A lysine sits in a loop, carrying its positive charge just ahead of the start of a helix. It belongs to our target, the atypical POU-specific domain of the human transcription factor hepatocyte nuclear factor 1-alpha.

Here is the target: KELENLSPEEAAHQKAVVETLLQEDPWRVAKMVKSYLQQHNIPQREVVDTTGLNQSHLSQHLNKGTPMKTQKRAALYTWYVRKQREVAQQFTHAGQ

And here is our starting antibody Fv: VH: QVQLVQSGAEVKKPGASVKVSCKGSGYDFTAYSIHWVRQAPGQRLEWIGEIVVFIESGYYNQKFKGRVTLTVDISASTAYMELSSLRSEDTAVYYCARQEDIQNENSPLDVWGQGTLVTVSS VL: DVVMTQSPLSLPVTPGEPASISCRSSQSLLHYNGKSQLNWYLQKPGQSPQLLIYGASSRASGVPDRFSGSGSGTDFTLKISRVEAEDVGVYYCMQSLYASLTFGQGTKVEIK

Modelled complex:
């Protein structure tokens, strides 16, 4: 269910957004992700556990902009896009 | 035996598009990225971009952004590079190469295709 | 982009003699794991590039012991202890620390 929660349209959108993020300055995206984690009180451990990224590397990337290969940034950005969707759905269900 | 086999040579006119295929065999195709690299006559190797196969998303050299599209057909274990709005300076041998392991911190481009000559002439 | 600069660009050698090729990067290639993300390739005449060295000093599978790599950070060297006829071709260094991969100009090694 979790891996197959996305419709074909939702999966295509996620792929497109991740591809867009991959083209941007990695340091700019790192700062966006860090700010998002802080705003939503998400510990870096959640990212590590979900993506399999090395914790030290993730911390240095988010705090110092240490280079991260495309495959690893893709994993990070996929997590980020999915998390944003999850949070947005919470607001939708909370309604007016 | 790990192999990347590319489609055959192409001759194109300026303004056309070309689509080069790269079929992988002998390994788990989804566990690797595919990079595209070209070499114009007498020039150094030039990186075009990378597609992360599992998520089917590409990352491009800004020089080619807007003219290049990288795609993959996982069921066919085949990656594609499409380059549009061709110019004479796009004449080159185009290579695909895989990046070893997404988990490997030191992964190089370890296996290369045989190359595809694309000639752009009026 | 990280600029990779090779020296020399042309290297005529006599078989049996050693050869040495230098590569410099405009930025440090040192990875957070303490290793440098510098790779060496040989492109023999009419062939695609083949991997020789990765991680600055690790030989790829099947590569003869006469090839060795050294260096860290921004300065790297490929050495061939005894050049053989089949070693002719163009040698490239390539950095893989940054996502936008970049190659050196190439060093053409040929027999005198």
């Amino acid at each position: 269910k979790e891996l197959e929660n996305l419709s074909p349209e939702e999966a295509a959108h996620q792929k497109a957004v991740v591809e867009t993020l991959l083209q941007e300055d990695p340091w700019r995206v790192a700062k966006m992700v860090k700010s998002y984690l802080q705003q939503h009180n998400i510990p870096q451990r959640e990212v590590v556990d979900t993506t399999g990224l090395n914790q030290s590397h993730l911390s240095q990337h988010l705090n110092k902009g240490t280079p991260m290969k495309t495959q690893k940034r893709a994993a990070l950005y996929t997590w980020y896009v999915r998390k944003q969707r999850e949070v947005a759905q919470q607001f939708t269900h909370a309604g007016q | 035996q790990v192999q990347l086999v590319q489609s055959g040579a192409e001759v194109k006119k300026p303004g056309a598009s070309v689509k080069v295929s790269c079929k992988g065999s002998g390994y788990d195709f989804t566990a690797y990225s595919i990079h595209w690299v070209r070499q114009a006559p007498g020039q150094r190797l030039e990186w075009i971009g990378e597609i992360v196969v599992f998520i089917e998303s590409g990352y491009y050299n800004q020089k080619f952004k807007g003219r290049v599209t990288l795609t993959v057909d996982i069921s066919a274990s085949t990656a594609y590079m499409e380059l549009s709005s061709l110019r004479s300076e796009d004449t080159a041998v185009y290579y695909c190469a895989r990046q070893e392991d997404i988990q490997n911190e030191n992964s190089p481009l370890d296996v290369w295709g045989q190359g595809t000559l694309v000639t752009v002439s009026s | 982009d990280v600029v990779m600069t090779q020296s020399p660009l042309s290297l005529p050698v006599t078989p049996g003699e050693p050869a040495s090729i230098s590569c410099r990067s405009s930025q440090s290639l040192l990875h957070y794991n303490g290793k440098s993300q510098l790779n060496w390739y040989l492109q023999k005449p009419g062939q695609s590039p083949q991997l020789l060295i990765y991680g600055a000093s690790s030989r790829a599978s099947g590569v003869p012991d006469r090839f060795s790599g050294s260096g860290s950070g921004t300065d790297f060297t490929l050495k061939i202890s005894r050049v053989e006829a089949e070693d002719v071709g163009v040698y490239y260094c390539m950095q893989s620390l940054y996502a936008s991969l970049t190659f050196g100009q190439g060093t053409k090694v040929e027999i005198k």

Every structure and outcome we discuss is computed rather than measured. Numbering is sequential along each chain. Binder residues carry VH or VL, and the others are the target's. The best design so far is our reference.

## Design 1

When VL Y32Q enters the starting antibody, predicted binding is greatly weakened. This CDR-L1 tyrosine lies against the target's N54 and H57, and with glutamine the antibody cannot be placed reliably. The ring probably supplies packing that glutamine cannot replace.

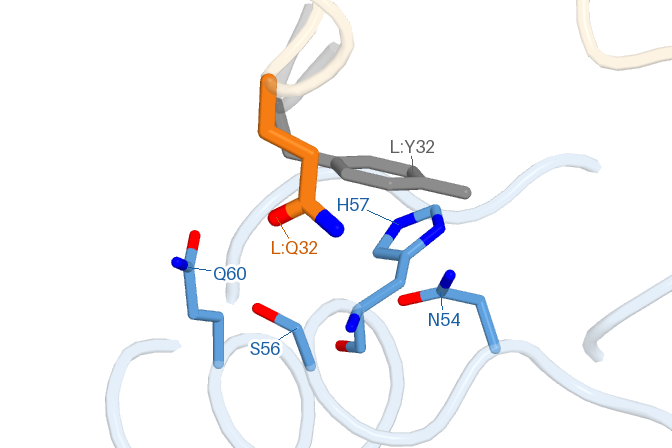
VL Y32Q beside N54, H57 and Q60, with the old side chain gray, the new one orange and target residues blue. The close-ups each come from a single predicted structure, whose polar contacts are dashed; a bond that most other predictions lack is treated as absent in the text.

## Design 2

Note that VH Q99F/Q103K with VL Y98E/A99D is expected to strengthen the complex greatly. In CDR-L3, VL D99 forms salt bridges with K69 and R73 and hydrogen bonds with T70, where alanine hardly reached. VL E98 trades packing on P67 for a backbone hydrogen bond to K69. In CDR-H3, VH F99 meets K69 and VH K103 meets G52.

Acid plausibly suits this basic patch, though we cannot yet divide the credit. All four changes enter the reference.

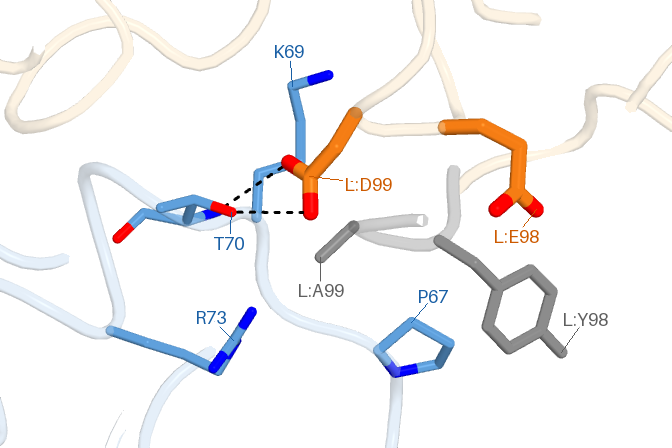
VL Y98E/A99D with P67, K69, T70 and R73.

## Design 3

In predicted binding, VH S33H/I55W with VL S96W makes the antibody far inferior to the reference. The two serines had backbone hydrogen bonds to Q71 and K69, respectively, and now no dependable pose emerges. Three larger rings may crowd the interface.

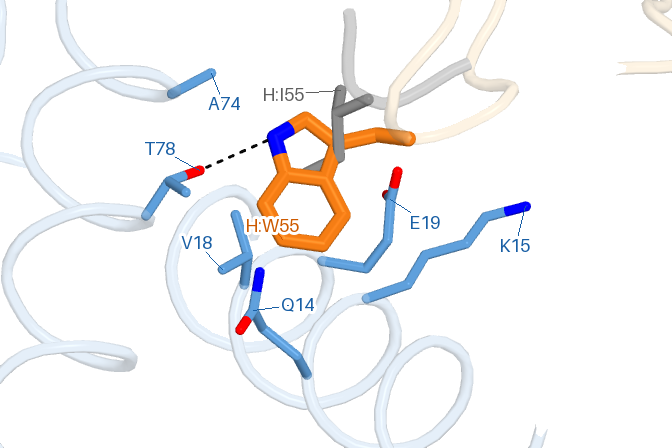
VH I55W among K15, V18, A74 and T78.

## Design 4

When we introduce VH F54Y/K103N with VL Y32Q, modelled binding falls sharply. VH F54 had rested on A74 and A75, and VH K103 on G52; the new placement is uncertain. VL Y32Q was damaging alone, so we cannot judge its companions.

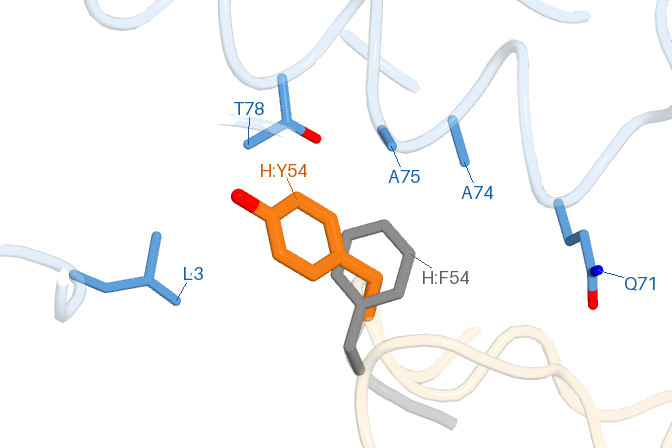
VH F54Y near Q71, A74, A75 and T78.

## Design 5

The reversion VL D99A is expected to weaken the complex greatly. Alanine gives up the salt bridges to K69 and R73 and the hydrogen bonds to T70's side chain and backbone. This isolates the aspartate's value: its carboxylate appears to suit a spot rich in hydrogen-bond donors. We keep it.

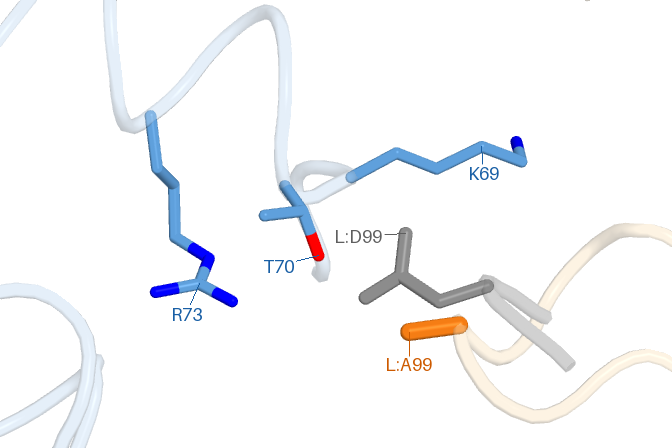
VL D99A with K69, T70 and R73.

## Design 6

As a binder, the design with VH I102L and VL Y32F/S36N/Q37Y is predicted to be far inferior. VH L102 extends its packing from Q71 to K72 and A75. VL F32 keeps H57 but leaves N54 for Q60 and T66, while the other two positions make no lasting contact. VL E98 loses its bond to K69, but the contacts do not clearly explain so large a drop.

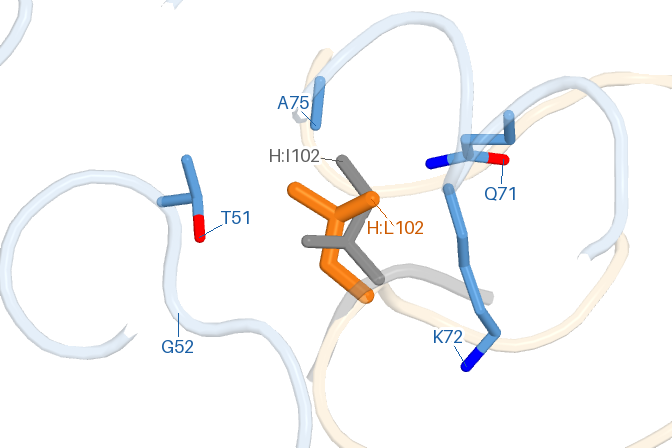
VH I102L near G52, Q71, K72 and A75.

## Design 7

When VH Y59W/F99D and VL Y32T go in, predicted binding is essentially unchanged. VH W59 adds Q23 to its neighbours L22 and T70, while VH D99 lacks phenylalanine's packing on K69. VL T32 leaves N54 and H57 but hydrogen-bonds to Q60. Gains may offset losses, so VL Y32 is replaceable in this combination. The reference stays.

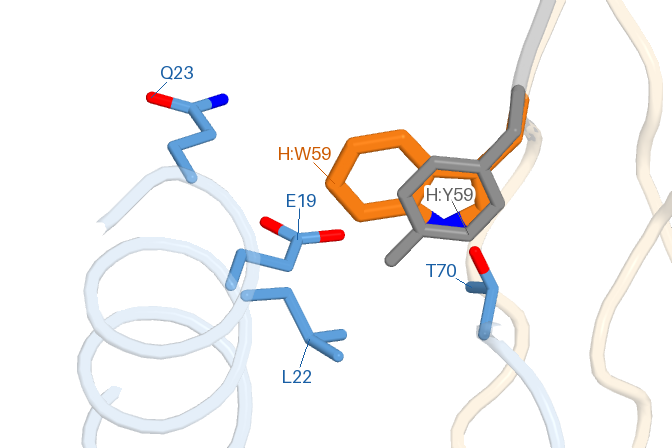
VH Y59W with E19, L22, Q23 and T70.

## Design 8

Note that VH Y32H/K103Q with VL Y32L is expected to weaken the complex. Both VH positions keep much the same contacts. VL L32 holds H57 but exchanges N54 for Q60, and Q71 loses contacts with VH S33 and VH I102. Either shift could contribute.

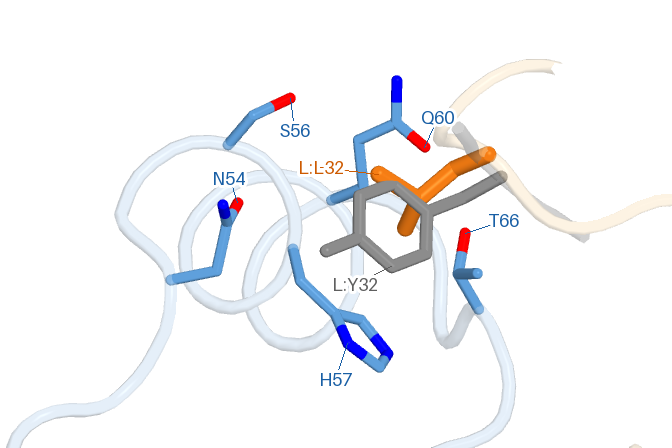
VL Y32L near N54, H57, Q60 and T66.

## Design 9

For binding, VH A31D/K103Y/N106D is predicted to leave the antibody below the reference. VH D31 gains a salt bridge to K1, VH Y103 still meets G52, and VH D106 only grazes K69. Meanwhile, VH E105 loses its salt bridge to K72. A bridge to a probably mobile chain end may be poor compensation.

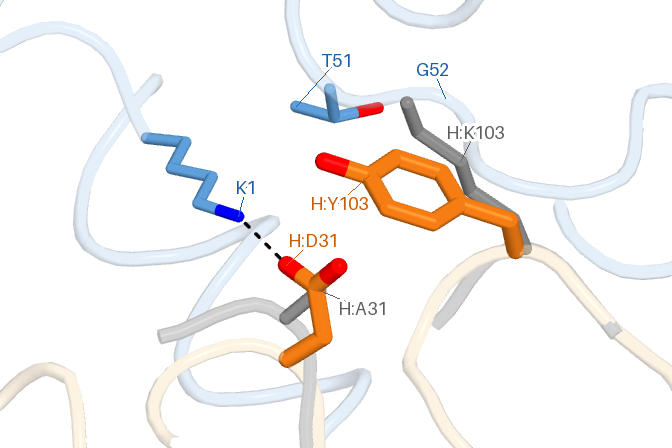
VH A31D/K103Y with K1, T51 and G52.

## Design 10

When VH E100N is introduced, predicted binding improves. The glutamate had no stable contact, and asparagine merely brushes Q71. But next door in CDR-H3, VH D101 gains a salt bridge to K69 and a backbone hydrogen bond to Q71, and farther off VH E56 pairs with K15.

Some other contacts with K69 and Q71 fade. The benefit looks indirect, perhaps because removing a charge lets this acidic loop settle differently. This becomes our reference.

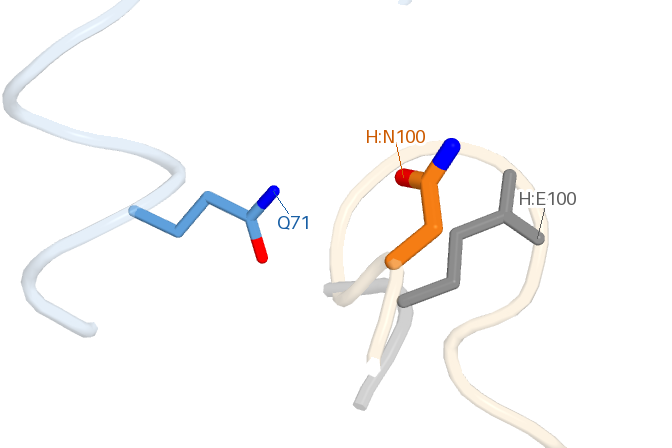
VH E100N beside Q71.

## Design 11

We expect VH V52Q/E56K/S57E/N100Q to weaken the complex greatly. In CDR-H2, VH V52 had touched Q71, VH E56 had paired with K15, and VH S57 had lain against E19. The new lysine and glutamate would each face a like charge, although without a trustworthy pose, repulsion remains an inference.

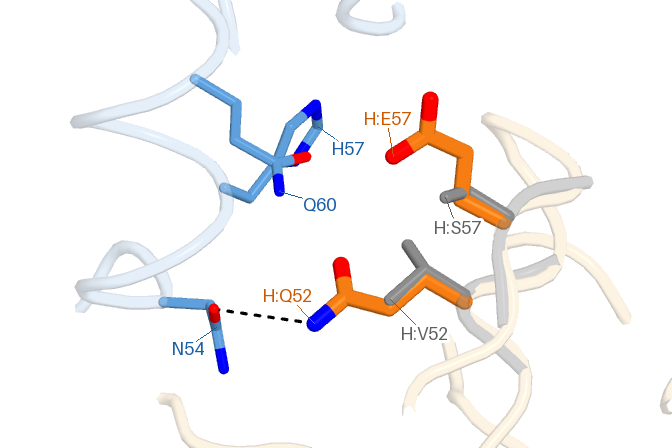
VH V52Q/S57E with N54, H57 and Q60, the old binder laid onto the new pose.

## Design 12

In modelled binding, VH F99R/E105D with VL E98I is far inferior to the reference. VH R99 puts a positive charge beside K69, which phenylalanine only skimmed. The shorter VH D105 loses the salt bridge to K72, and VL I98 makes no lasting contact. Together they seem a poorer match for these lysines.

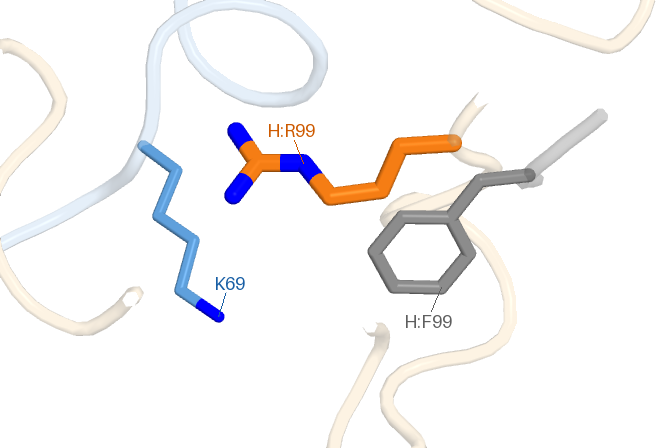
VH F99R beside K69.

## Design 13

When VH S33Q/I55S and VL Y32H/D99N are introduced, predicted binding drops steeply, and no reliable pose remains. The changes disturb VH I55 on V18 and A74, VL Y32 on N54 and H57, and VL D99 on K69 and T70. Earlier single changes make both VL positions plausible culprits.

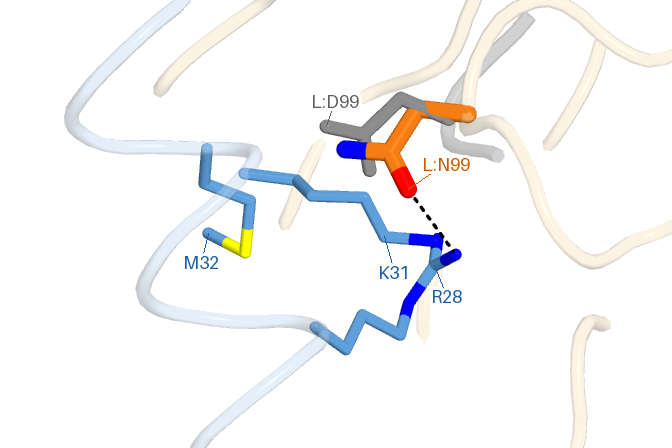
VL D99N with R28, K31 and M32, the old binder laid onto the new pose.

## Design 14

Note that VH I102P with VL H31A/Y32F/S100L is expected to weaken the complex. Isoleucine had nestled against G52, L53, Q71 and K72, a surface that proline scarcely reaches. VL F32 preserves contact with N54 and H57, and the other two positions had little to lose. The lost CDR-H3 packing is a likely cause, though it is not isolated.

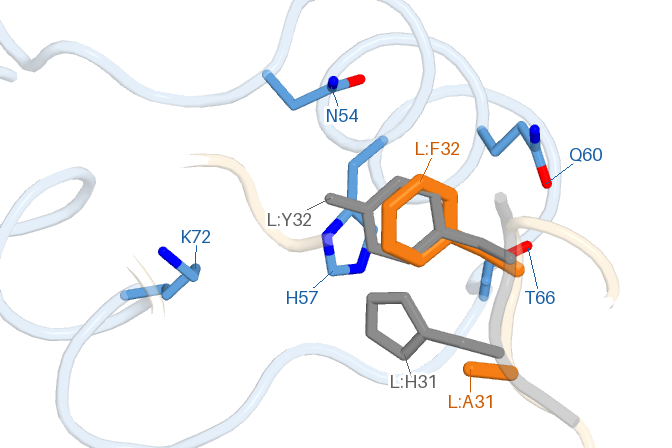
VL H31A/Y32F near N54, H57, Q60 and K72.

## Design 15

In predicted binding, VH E50H/D101E with VL S96D makes the antibody slightly superior to the reference. VH E101 retains the K69 salt bridge and the backbone bond to Q71, VL D96 retains its backbone bond to K69, and VH H50 stays marginal. VL E98 regains its own backbone bond to K69. A more acidic setting for that lysine may help, and we carry all three changes forward.

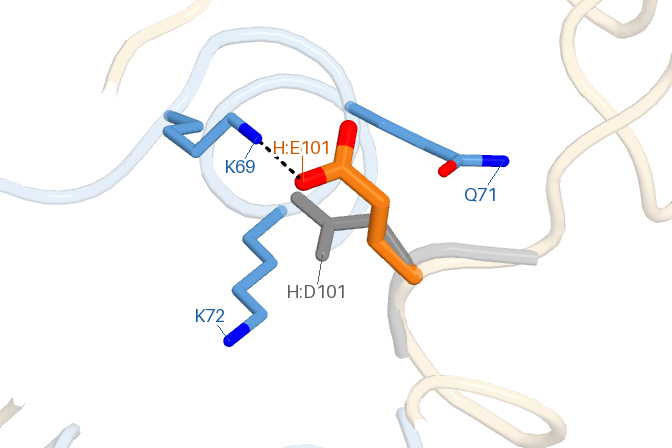
VH D101E with K69, Q71 and K72.

## Design 16

When VH H50T/V52H/E101N enters this reference, computed binding is greatly weakened. The antibody adopts another pose: VH H52 leaves Q71 for E24 and M32, VH N101 also meets E24, and VH T50 has no steady partner. Losing the K69 salt bridge while enlarging the valine may dislodge the original arrangement.

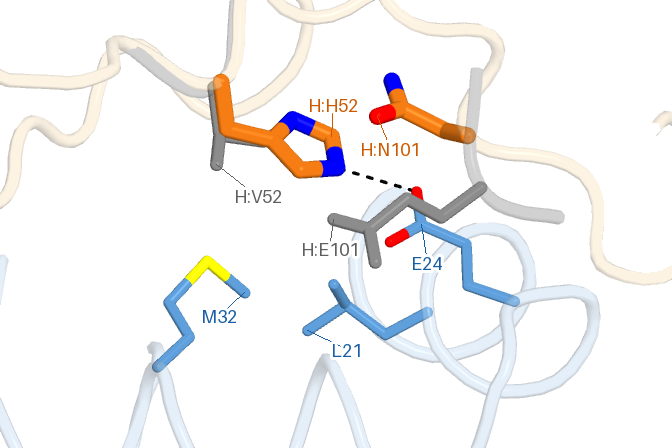
VH V52H/E101N with L21, E24 and M32, the old binder laid onto the new pose.

## What this target wants

Design 15 is our best overall, with a confidently modelled interface and far better predicted binding than the start. It carries VH E50H/Q99F/E100N/D101E/Q103K and VL S96D/Y98E/A99D.

Here is its sequence: VH: QVQLVQSGAEVKKPGASVKVSCKGSGYDFTAYSIHWVRQAPGQRLEWIGHIVVFIESGYYNQKFKGRVTLTVDISASTAYMELSSLRSEDTAVYYCARFNEIKNENSPLDVWGQGTLVTVSS VL: DVVMTQSPLSLPVTPGEPASISCRSSQSLLHYNGKSQLNWYLQKPGQSPQLLIYGASSRASGVPDRFSGSGSGTDFTLKISRVEAEDVGVYYCMQDLEDSLTFGQGTKVEIK

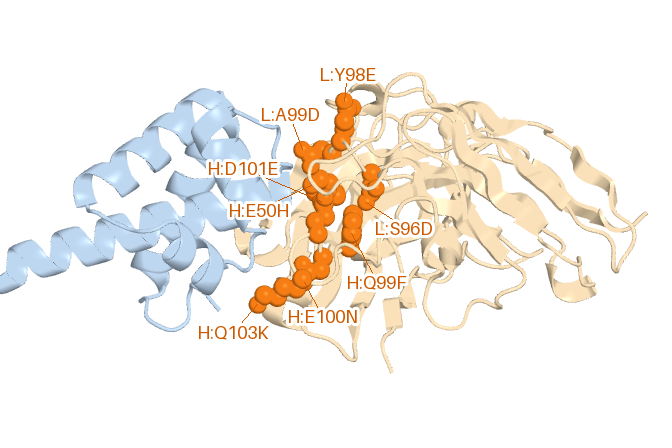
The final complex, with the target pale blue, the binder pale orange and side chains that differ from the start as orange spheres.

We return to our loop lysine, K69. The predictions favor surrounding it with acids and hydrogen bonds, most clearly through aspartate at VL 99, which also holds T70. An acid at VH 101 pairs with K69, while VL 96 and VL 98 contribute through their backbones. Acid is not favored everywhere: at VH 100, neutral asparagine beats glutamate.

Around this centre, the favored design has glutamates at VH 56 and VH 105 for K15 and K72. It lays hydrophobic VH V52, VH F54 and VH I55 against the helices, VH I102 against G52 and L53, and VL Y32 against N54 and H57.

The predictions argue directly against alanine at VL 99 and glutamine at VL 32. More tentatively, since those changes came in groups, they favor avoiding positive charge near the target's lysines, proline at VH 102, and bulky side chains at VH 33, VH 52 and VL 96.